# Mutating a minibinder against ribosomal protein bS6

The target is bS6, a protein of the small ribosomal subunit, here from an unclassified Candidatus Bipolaricaulota bacterium.

Target sequence: MRGDRVRDYEIVYVLRPDLSDEDRAAKIERIHSLIVDNGGEIGKTEEWGKRVLAYEISHQTEGFYGLAEFRLEPSSVKKVEDRLNIDEEILRYQIVKLD

Starting minibinder, 67 residues: DREVRRFIREAAREAGLSGYEELDDESLEFLAEFYRRARERNGPSEREMRRMMRIAIADILRARRRR

Predicted structure:
């Protein structure tokens, strides 16, 4: 049975707060495109702006938070994570399965 | 302070984080202080704060496992 090929996920990402508005928008678009390029589909998106961090990360005490809901095959999530892990402009991210 | 610790526990459970029951009192107090500091700025909604907390919890758990 193949009823579970795609699942609903949420990503919360934390970007460096010192990006220009243009660079930040481009980074957010790259995050969304990464998911789509791996066969996913973007749903609801949010940008929350700058928030305090619990820990200092890369000498930053704040980060720019955003959220995207998406659908993707579980087997493809690692590919997305691998690319996010090497991006120095992304301080943190967390992908959580919604179902 | 019990309400904030419950919030922390619920945030961890929602994210599927394992090991949060093993957080010591020092870590829980650190997270509680983070919660209070973040909420003082008239900033995050409860749903935003939950996601911010989940990330902080994951960092603590990851750091403890690597040691």
């Amino acid at each position: 049975m193949r009823g579970d090929r795609v699942r609903d996920y949420e990503i919360v990402y934390v970007l460096r707060p010192d990006l220009s508005d243009e660079d930040r928008a481009a980074k957010i678009e790259r995050i969304h495109s990464l998911i789509v390029d791996n066969g996913g589909e973007i749903g609801k998106t949010e940008e929350w702006g700058k928030r305090v961090l619990a820990y200092e990360i890369s000498h930053q005490t704040e980060g720019f938070y955003g959220l995207a809901e998406f659908r993707l095959e579980p087997s493809s999530v690692k590919k997305v994570e691998d690319r996010l892990n090497i991006d120095e402009e992304i301080l943190r991210y967390q992908i959580v399965k919604l179902d | 302070d019990r309400e904030v610790r419950r919030f922390i526990r619920e945030a961890a459970r929602e994210a599927g984080l394992s090991g949060y029951e093993e957080l010591d009192d020092e870590s829980l107090e650190f997270l509680a202080e983070f919660y209070r500091r973040a909420r003082e700025r008239n900033g995050p909604s409860e749903r935003e704060m939950r996601r911010m907390m989940r990330i902080a919890i994951a960092d603590i758990l990851r750091a403890r496992r690597r040691r």

The site spans the target's strands and an adjoining loop. The strands offer nonpolar and aromatic side chains (Val12, Val14, Trp48, Val52, Tyr65) among charged and polar ones (Glu10, Glu46, Arg51, Arg92, Gln94), and the loop adds Leu53, Ala54 and Tyr55. The binder meets this surface mainly with its second and third helices.

All structures and binding changes here are computed predictions, not measurements. Each variant is made from, and compared with, the current lead, which is at first the starting design.

1. On this prediction, Ile60Ala would make binding stronger. Ile60, in binder helix 3, only grazes target Tyr55, whereas alanine sits against it. The smaller side chain may let the helix settle closer to the ring, although binder Ile55 loses contact with target Val12. This variant becomes the current lead.

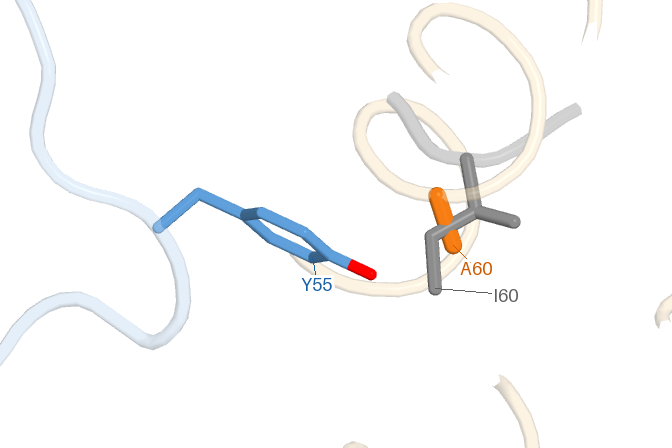
Ile60Ala beside target Tyr55, with the old side chain in gray, the new one in orange and the target in blue. Here and below, any dashes link polar atoms that lie close in one sampled model; only those that persist from model to model count as bonds in the text.

2. With Arg54Ile, the binder is predicted to bind more weakly than the current lead. Arg54, in helix 3, forms a salt bridge with target Glu10 and hydrogen bonds to target Gln94 through its backbone and side chain. Isoleucine merely rests against Gln94. New packing by binder Ile55 on target Val12 and Val14 apparently cannot repay the lost polar bonds, and Arg54 stays.

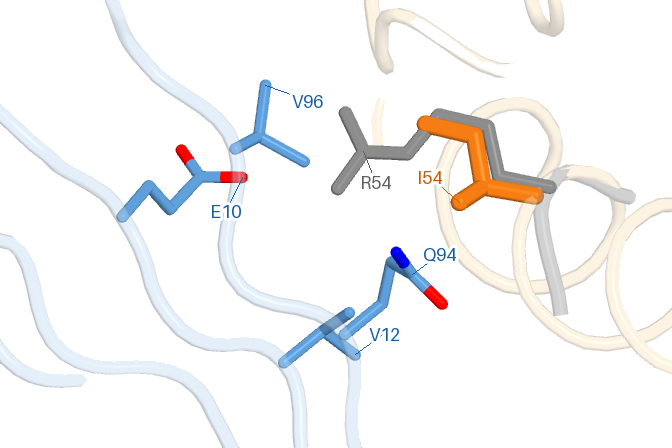
Arg54Ile with target Glu10, Val12, Gln94 and Val96.

3. The variant combining Phe30Val and Arg54Ile is expected to bind less strongly. In helix 2, Phe30 covers target Ala54 and Tyr55, while valine reaches only Tyr55. Position 54 again loses its polar bonds, and binder Glu48 loses its salt bridge to target Arg51. The valine's share of the cost is unclear, and neither mutation is kept.

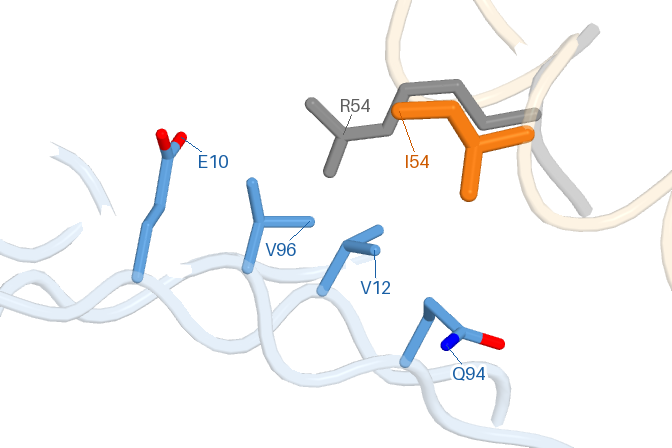
The Arg54Ile mutation of this pair, near target Glu10, Val12, Gln94 and Val96.

4. As modelled, Arg5Glu would leave binding about the same. Neither side chain at this helix 1 position holds a steady contact with the target, which may be why reversing the charge matters little. Binder Arg41 and Asn42 gain contacts around target Arg51 and Val52 without evident benefit, so the current lead stands.

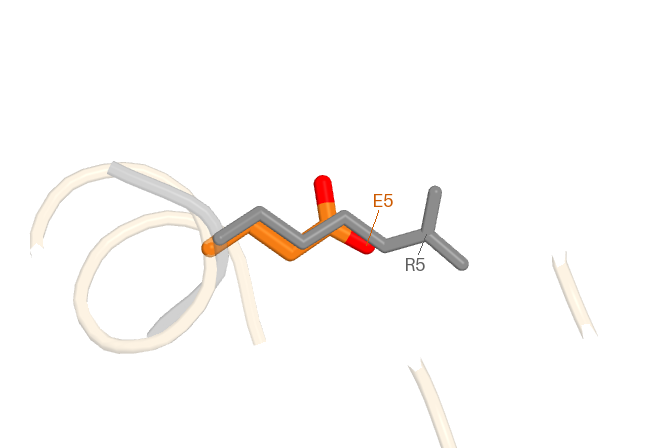
Arg5Glu, with no target residue close enough to draw.

5. Carrying Glu48Gln and Arg51Leu, both in helix 3, the binder is computed to bind more weakly than the current lead. Gln48 still lies against target Trp48, and Leu51 against target Val12 and Trp48. However, the salt bridges from binder Glu48 to target Arg51 and from binder Arg51 to target Glu10 are gone. Packing alone seems insufficient here, though the mutations cannot be judged separately. Both are dropped.

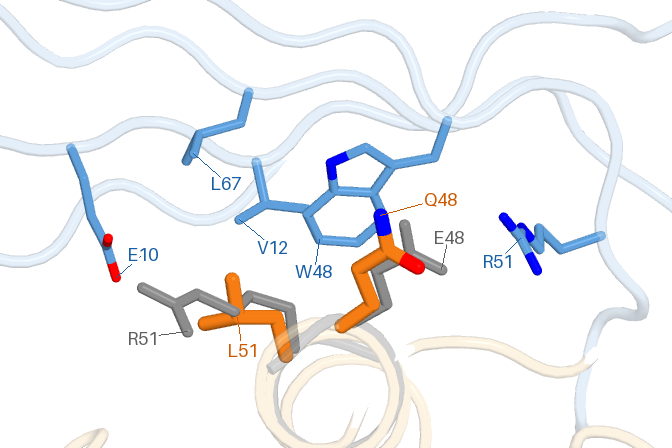
Binder mutations Glu48Gln and Arg51Leu among target Glu10, Val12, Trp48, Arg51 and Leu67.

6. The variant with Leu28Arg and Arg54Ile is predicted to bind less strongly. Position 28, in helix 2, has no lasting target contact before or after. Ile54 again gives up the bonds to target Glu10 and Gln94, while binder Ile55 trades Gln94 for target Val12, Val14 and Tyr93. The result resembles Arg54Ile alone, and the pair is set aside.

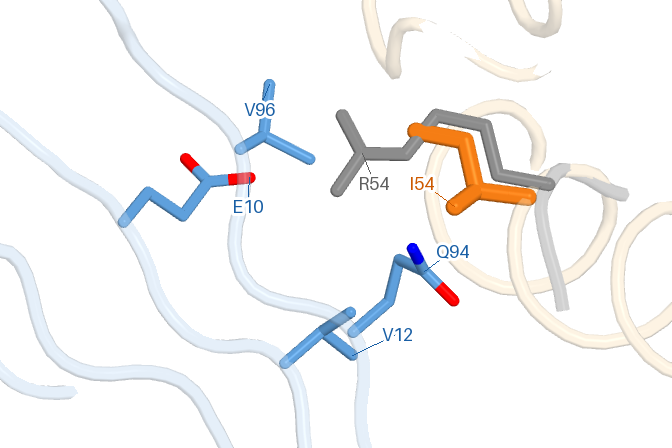
Arg54Ile in this variant, shown with target Glu10, Val12, Gln94 and Val96.

7. On this prediction, Phe30Gly would weaken binding. Glycine has no side chain to lay against target Ala54 and Tyr55, so this part of helix 2 lets go of the loop. Glycine also tends to destabilize helices, which may add to the cost. The current lead keeps Phe30.

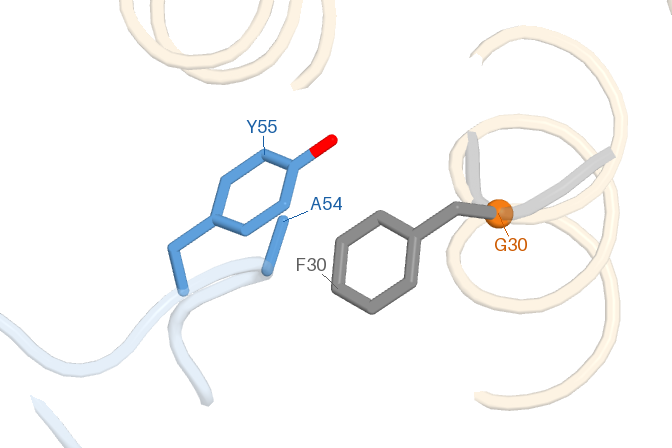
Phe30Gly next to target Ala54 and Tyr55.

8. With Glu14Met, modelled binding is weaker than that of the current lead. Glutamate and methionine alike only brush target Val96 from helix 1, so the contacts do not explain the loss. The mutation is not carried forward.

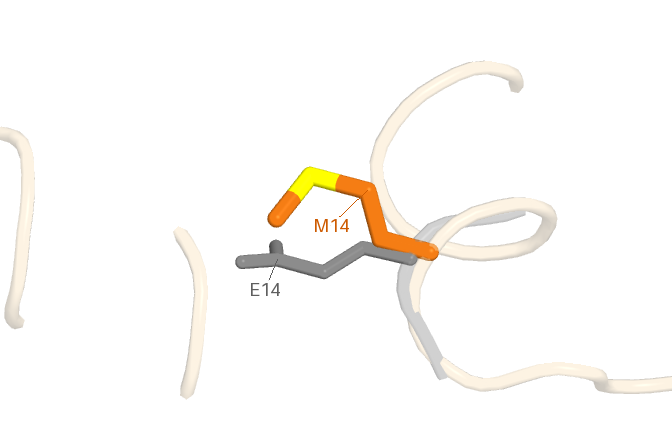
Glu14Met, with no target residue within drawing distance.

9. The variant pairing Glu33Arg with Arg66Ala is expected to bind about as strongly as the current lead. Neither position 33 in helix 2 nor position 66 in helix 3 steadily engages the target, with either side chain. Binder Arg41 and Asn42 gain packing on target Val52 and Arg51, respectively, again to no clear advantage. Neither mutation is adopted.

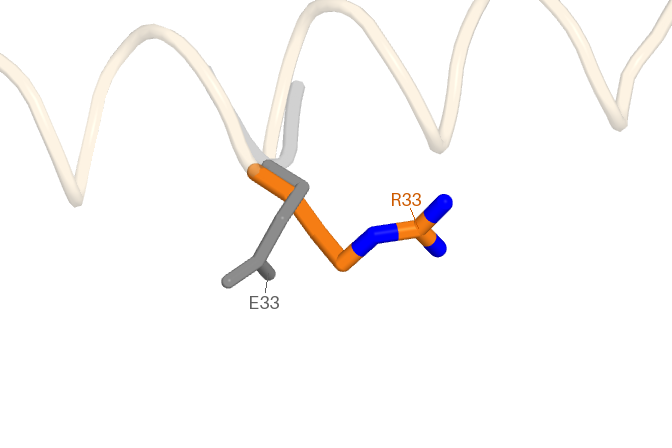
Glu33Arg, with no target residue near enough to appear.

10. As computed, Glu48Asp would make binding far weaker. Aspartate keeps the charge and the contact with target Trp48, but it is one carbon shorter. It no longer pairs with target Arg51 and instead sits near target Glu46, probably exchanging attraction for repulsion. Binder Arg47 also loses its salt bridge to that glutamate. Reach appears to matter as well as charge, and Glu48 stays.

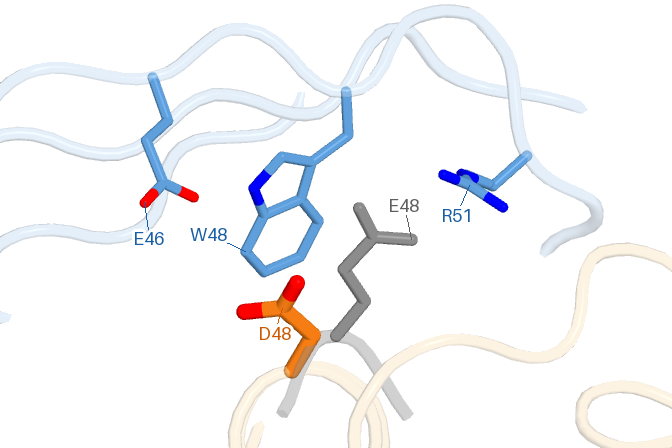
Glu48Asp with target Glu46, Trp48 and Arg51.

11. With Phe34Trp, the binder is predicted to bind about as strongly as the current lead. Phe34, in helix 2, lies across target Val52, Leu53 and Ala54. Tryptophan, whose ring carries an NH group, replaces the packing on Val52 with a hydrogen bond to its backbone and keeps the rest. The exchange seems even, and Phe34 remains.

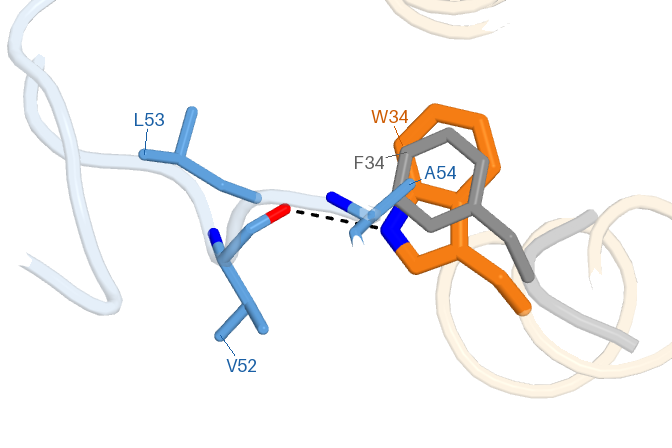
Phe34Trp alongside target Val52, Leu53 and Ala54.

12. The variant with Ile8Met and Phe30Arg is expected to bind more strongly. Position 8, in helix 1, has no steady target contact either way. Arg30 keeps the packing on target Tyr55 and hydrogen bonds to the backbone of target Ala54, a plausible fit for a long side chain with a polar tip. Elsewhere, binder Ile55 gains target Val14 while binder Phe34 loses target Val52. Neither mutation is tested alone, so the gain belongs to the pair, and both enter the current lead.

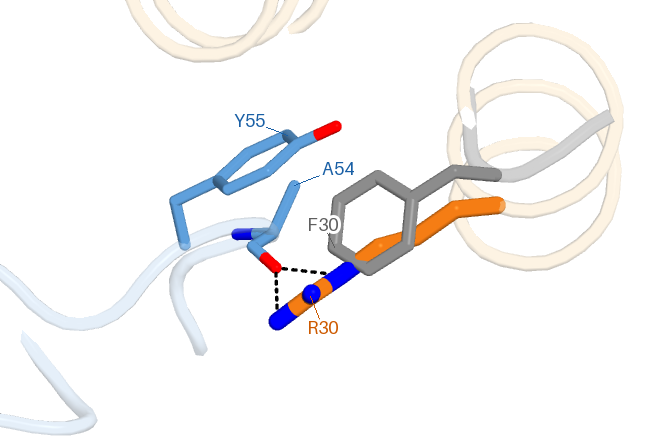
Phe30Arg next to target Ala54 and Tyr55.

13. On this prediction, Arg54His would make binding weaker. In the current lead, Arg54 bonds to target Glu10 and Gln94 and also leans on target Val96. Histidine, shorter and mostly uncharged, only skims Gln94 and Val96 and seems unable to replace the salt bridge. Arg54 is retained.

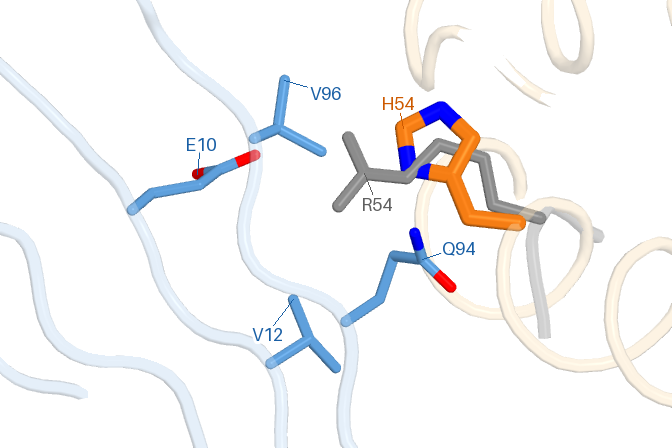
Arg54His with target Glu10, Val12, Gln94 and Val96.

14. With Arg30Val and Arg54Ile, computed binding is far weaker than that of the current lead. Val30 still touches target Tyr55, but its side chain cannot hydrogen bond to target Ala54, and Ile54 forfeits the bonds to target Glu10 and Gln94. Removing polar anchors from helices 2 and 3 together may explain the size of the drop. Both arginines stay.

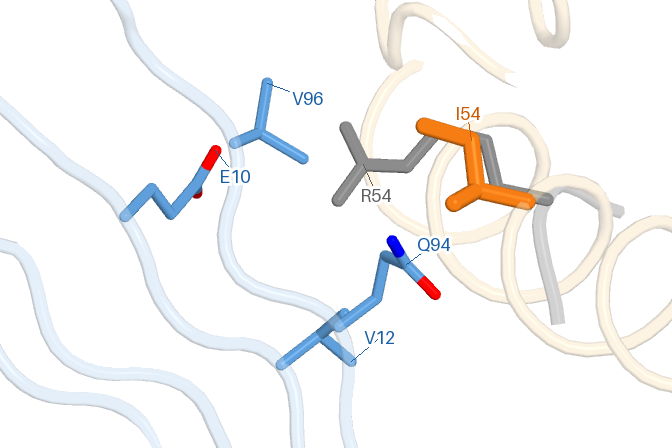
The Arg54Ile mutation of this variant, among target Glu10, Val12, Gln94 and Val96.

15. The Leu28Arg variant is predicted to bind less strongly. Neither residue makes a steady target contact, though binder Ala63 leaves target Tyr55 and binder Phe34 regains target Val52. These shifts offer no clear explanation, but a charge in place of leucine might disturb the binder's own packing. The current lead is unchanged.

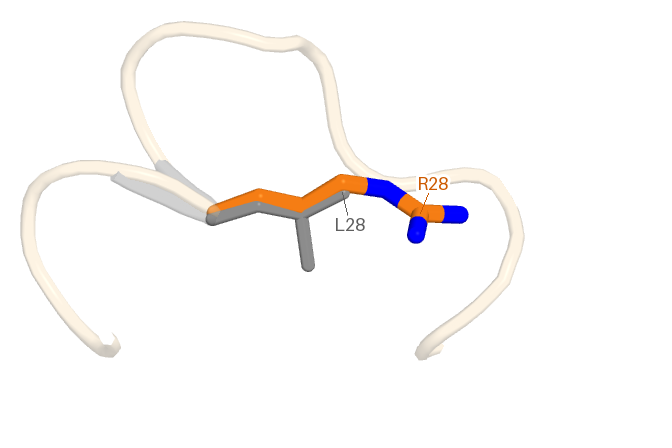
Leu28Arg, with no target residue close enough to show.

16. As modelled, Met52Ala would make binding far weaker. From helix 3, the long, flexible Met52 lies against target Arg51 and Tyr65, whereas alanine reaches only Tyr65. The truncation probably leaves a gap beside the target arginine that pairs with binder Glu48. A new hydrogen bond from Glu48 to target Trp48 does not make up for it, and Met52 is kept.

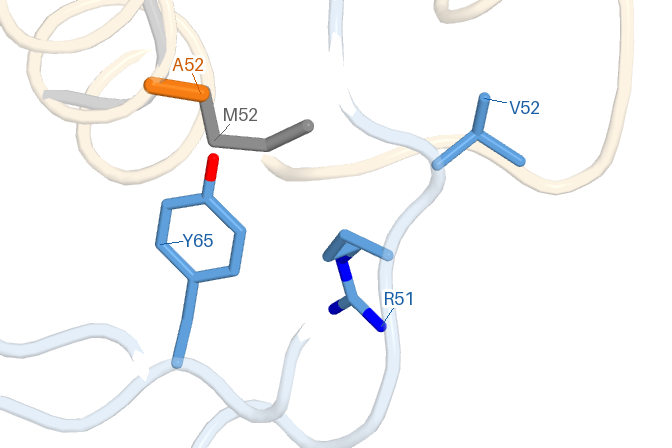
Met52Ala with target Arg51, Val52 and Tyr65.

17. With Arg54Ser, the binder is expected to bind more weakly than the current lead. Serine preserves the hydrogen bonds to target Gln94 but loses the salt bridge to target Glu10 and the contact with target Val96. This suggests that bonding to Gln94 is not enough, even though binder Arg47 now pairs with target Glu10 and Glu69. The mutation is dropped.

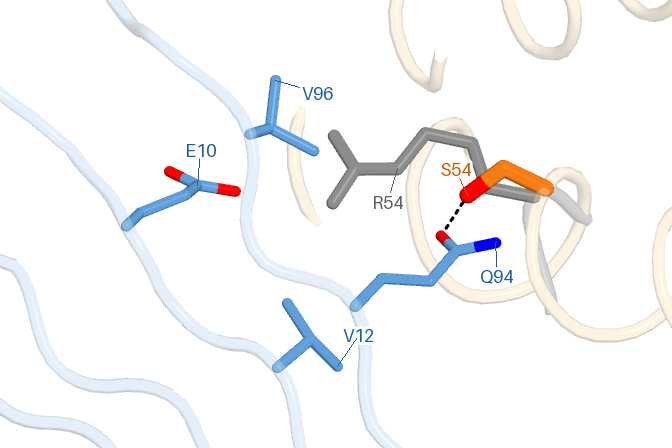
Arg54Ser near target Glu10, Val12, Gln94 and Val96.

18. The Arg54Lys variant is predicted to bind less strongly. Lysine keeps the positive charge yet makes only glancing contact with target Glu10, Gln94 and Val96. Arginine's longer reach and flat guanidinium group, rich in hydrogen bond donors, probably suit this spot better than a simple amine. The current lead stands.

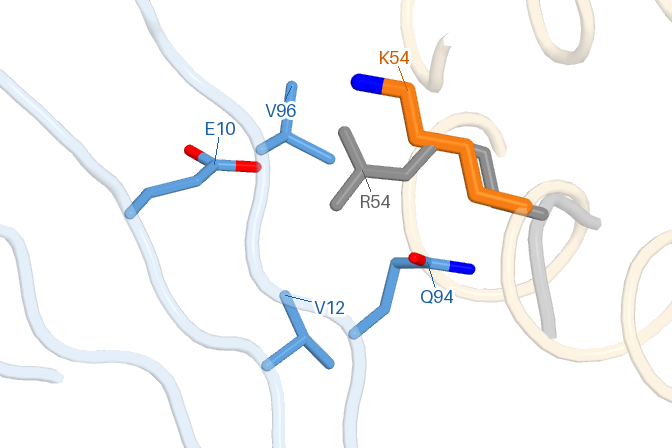
Arg54Lys beside target Glu10, Val12, Gln94 and Val96.

19. On this prediction, Gly43Asn would make binding stronger. Position 43 lies in the binder loop between helices 2 and 3, and neither residue there steadily touches the target. In helix 2, however, Phe34 and Arg41 gain packing on target Val52, and Arg37 gains a hydrogen bond to the backbone of target Leu53. Asparagine may favor a loop shape that seats the helix better. The mutation is kept.

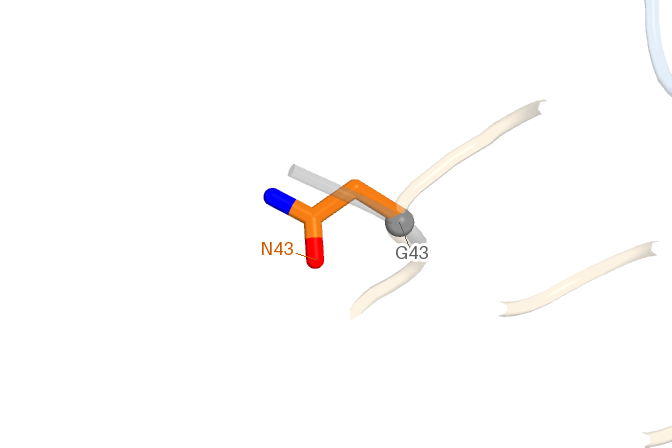
Gly43Asn, with no target residue near enough to draw.

The best design overall carries Ile8Met, Phe30Arg, Gly43Asn and Ile60Ala. It is predicted to bind far more strongly than the starting design, and its interface is modelled with confidence.

Final sequence: DREVRRFMREAAREAGLSGYEELDDESLERLAEFYRRARERNNPSEREMRRMMRIAIADALRARRRR

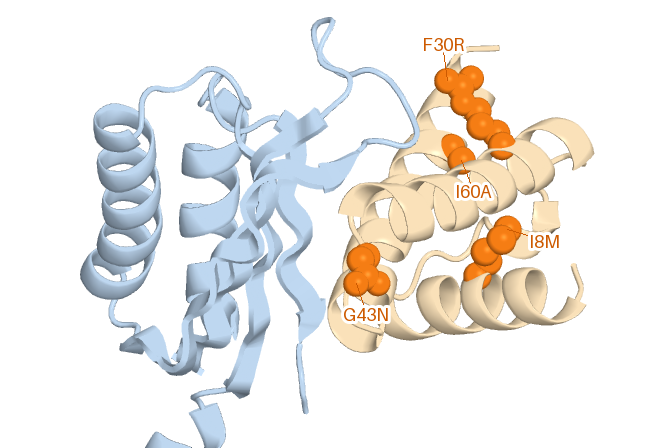
The final complex, with the target in pale blue, the binder in pale orange and the side chains that differ from the start as orange spheres.

Against this target, the predictions favor a helix 3 that lays long, charged side chains across the strands. Binder position 54 prefers arginine, reaching target Glu10 and Gln94, and position 48 prefers glutamate, reaching target Arg51. Binder Arg51 also pairs with target Glu10, though its role is not isolated. The preferred size of nonpolar residues depends on the spot: methionine at 52 against target Arg51 and Tyr65, but a small alanine at 60 against target Tyr55. Binder Ile55 and Asp59 contact target Arg92 but are never varied.

Along target Val52 to Tyr55, the predictions favor close packing combined with hydrogen bonds to the target's backbone. On the binder, that means an aromatic residue at 34, arginine at 30 (introduced together with Met8) and asparagine in the loop at 43. They disfavor replacing Arg54 even with lysine, shortening Glu48 or Met52, and stripping the side chain from position 30. They also disfavor Glu14Met and Leu28Arg, so a position with little or no target contact is not always free to change.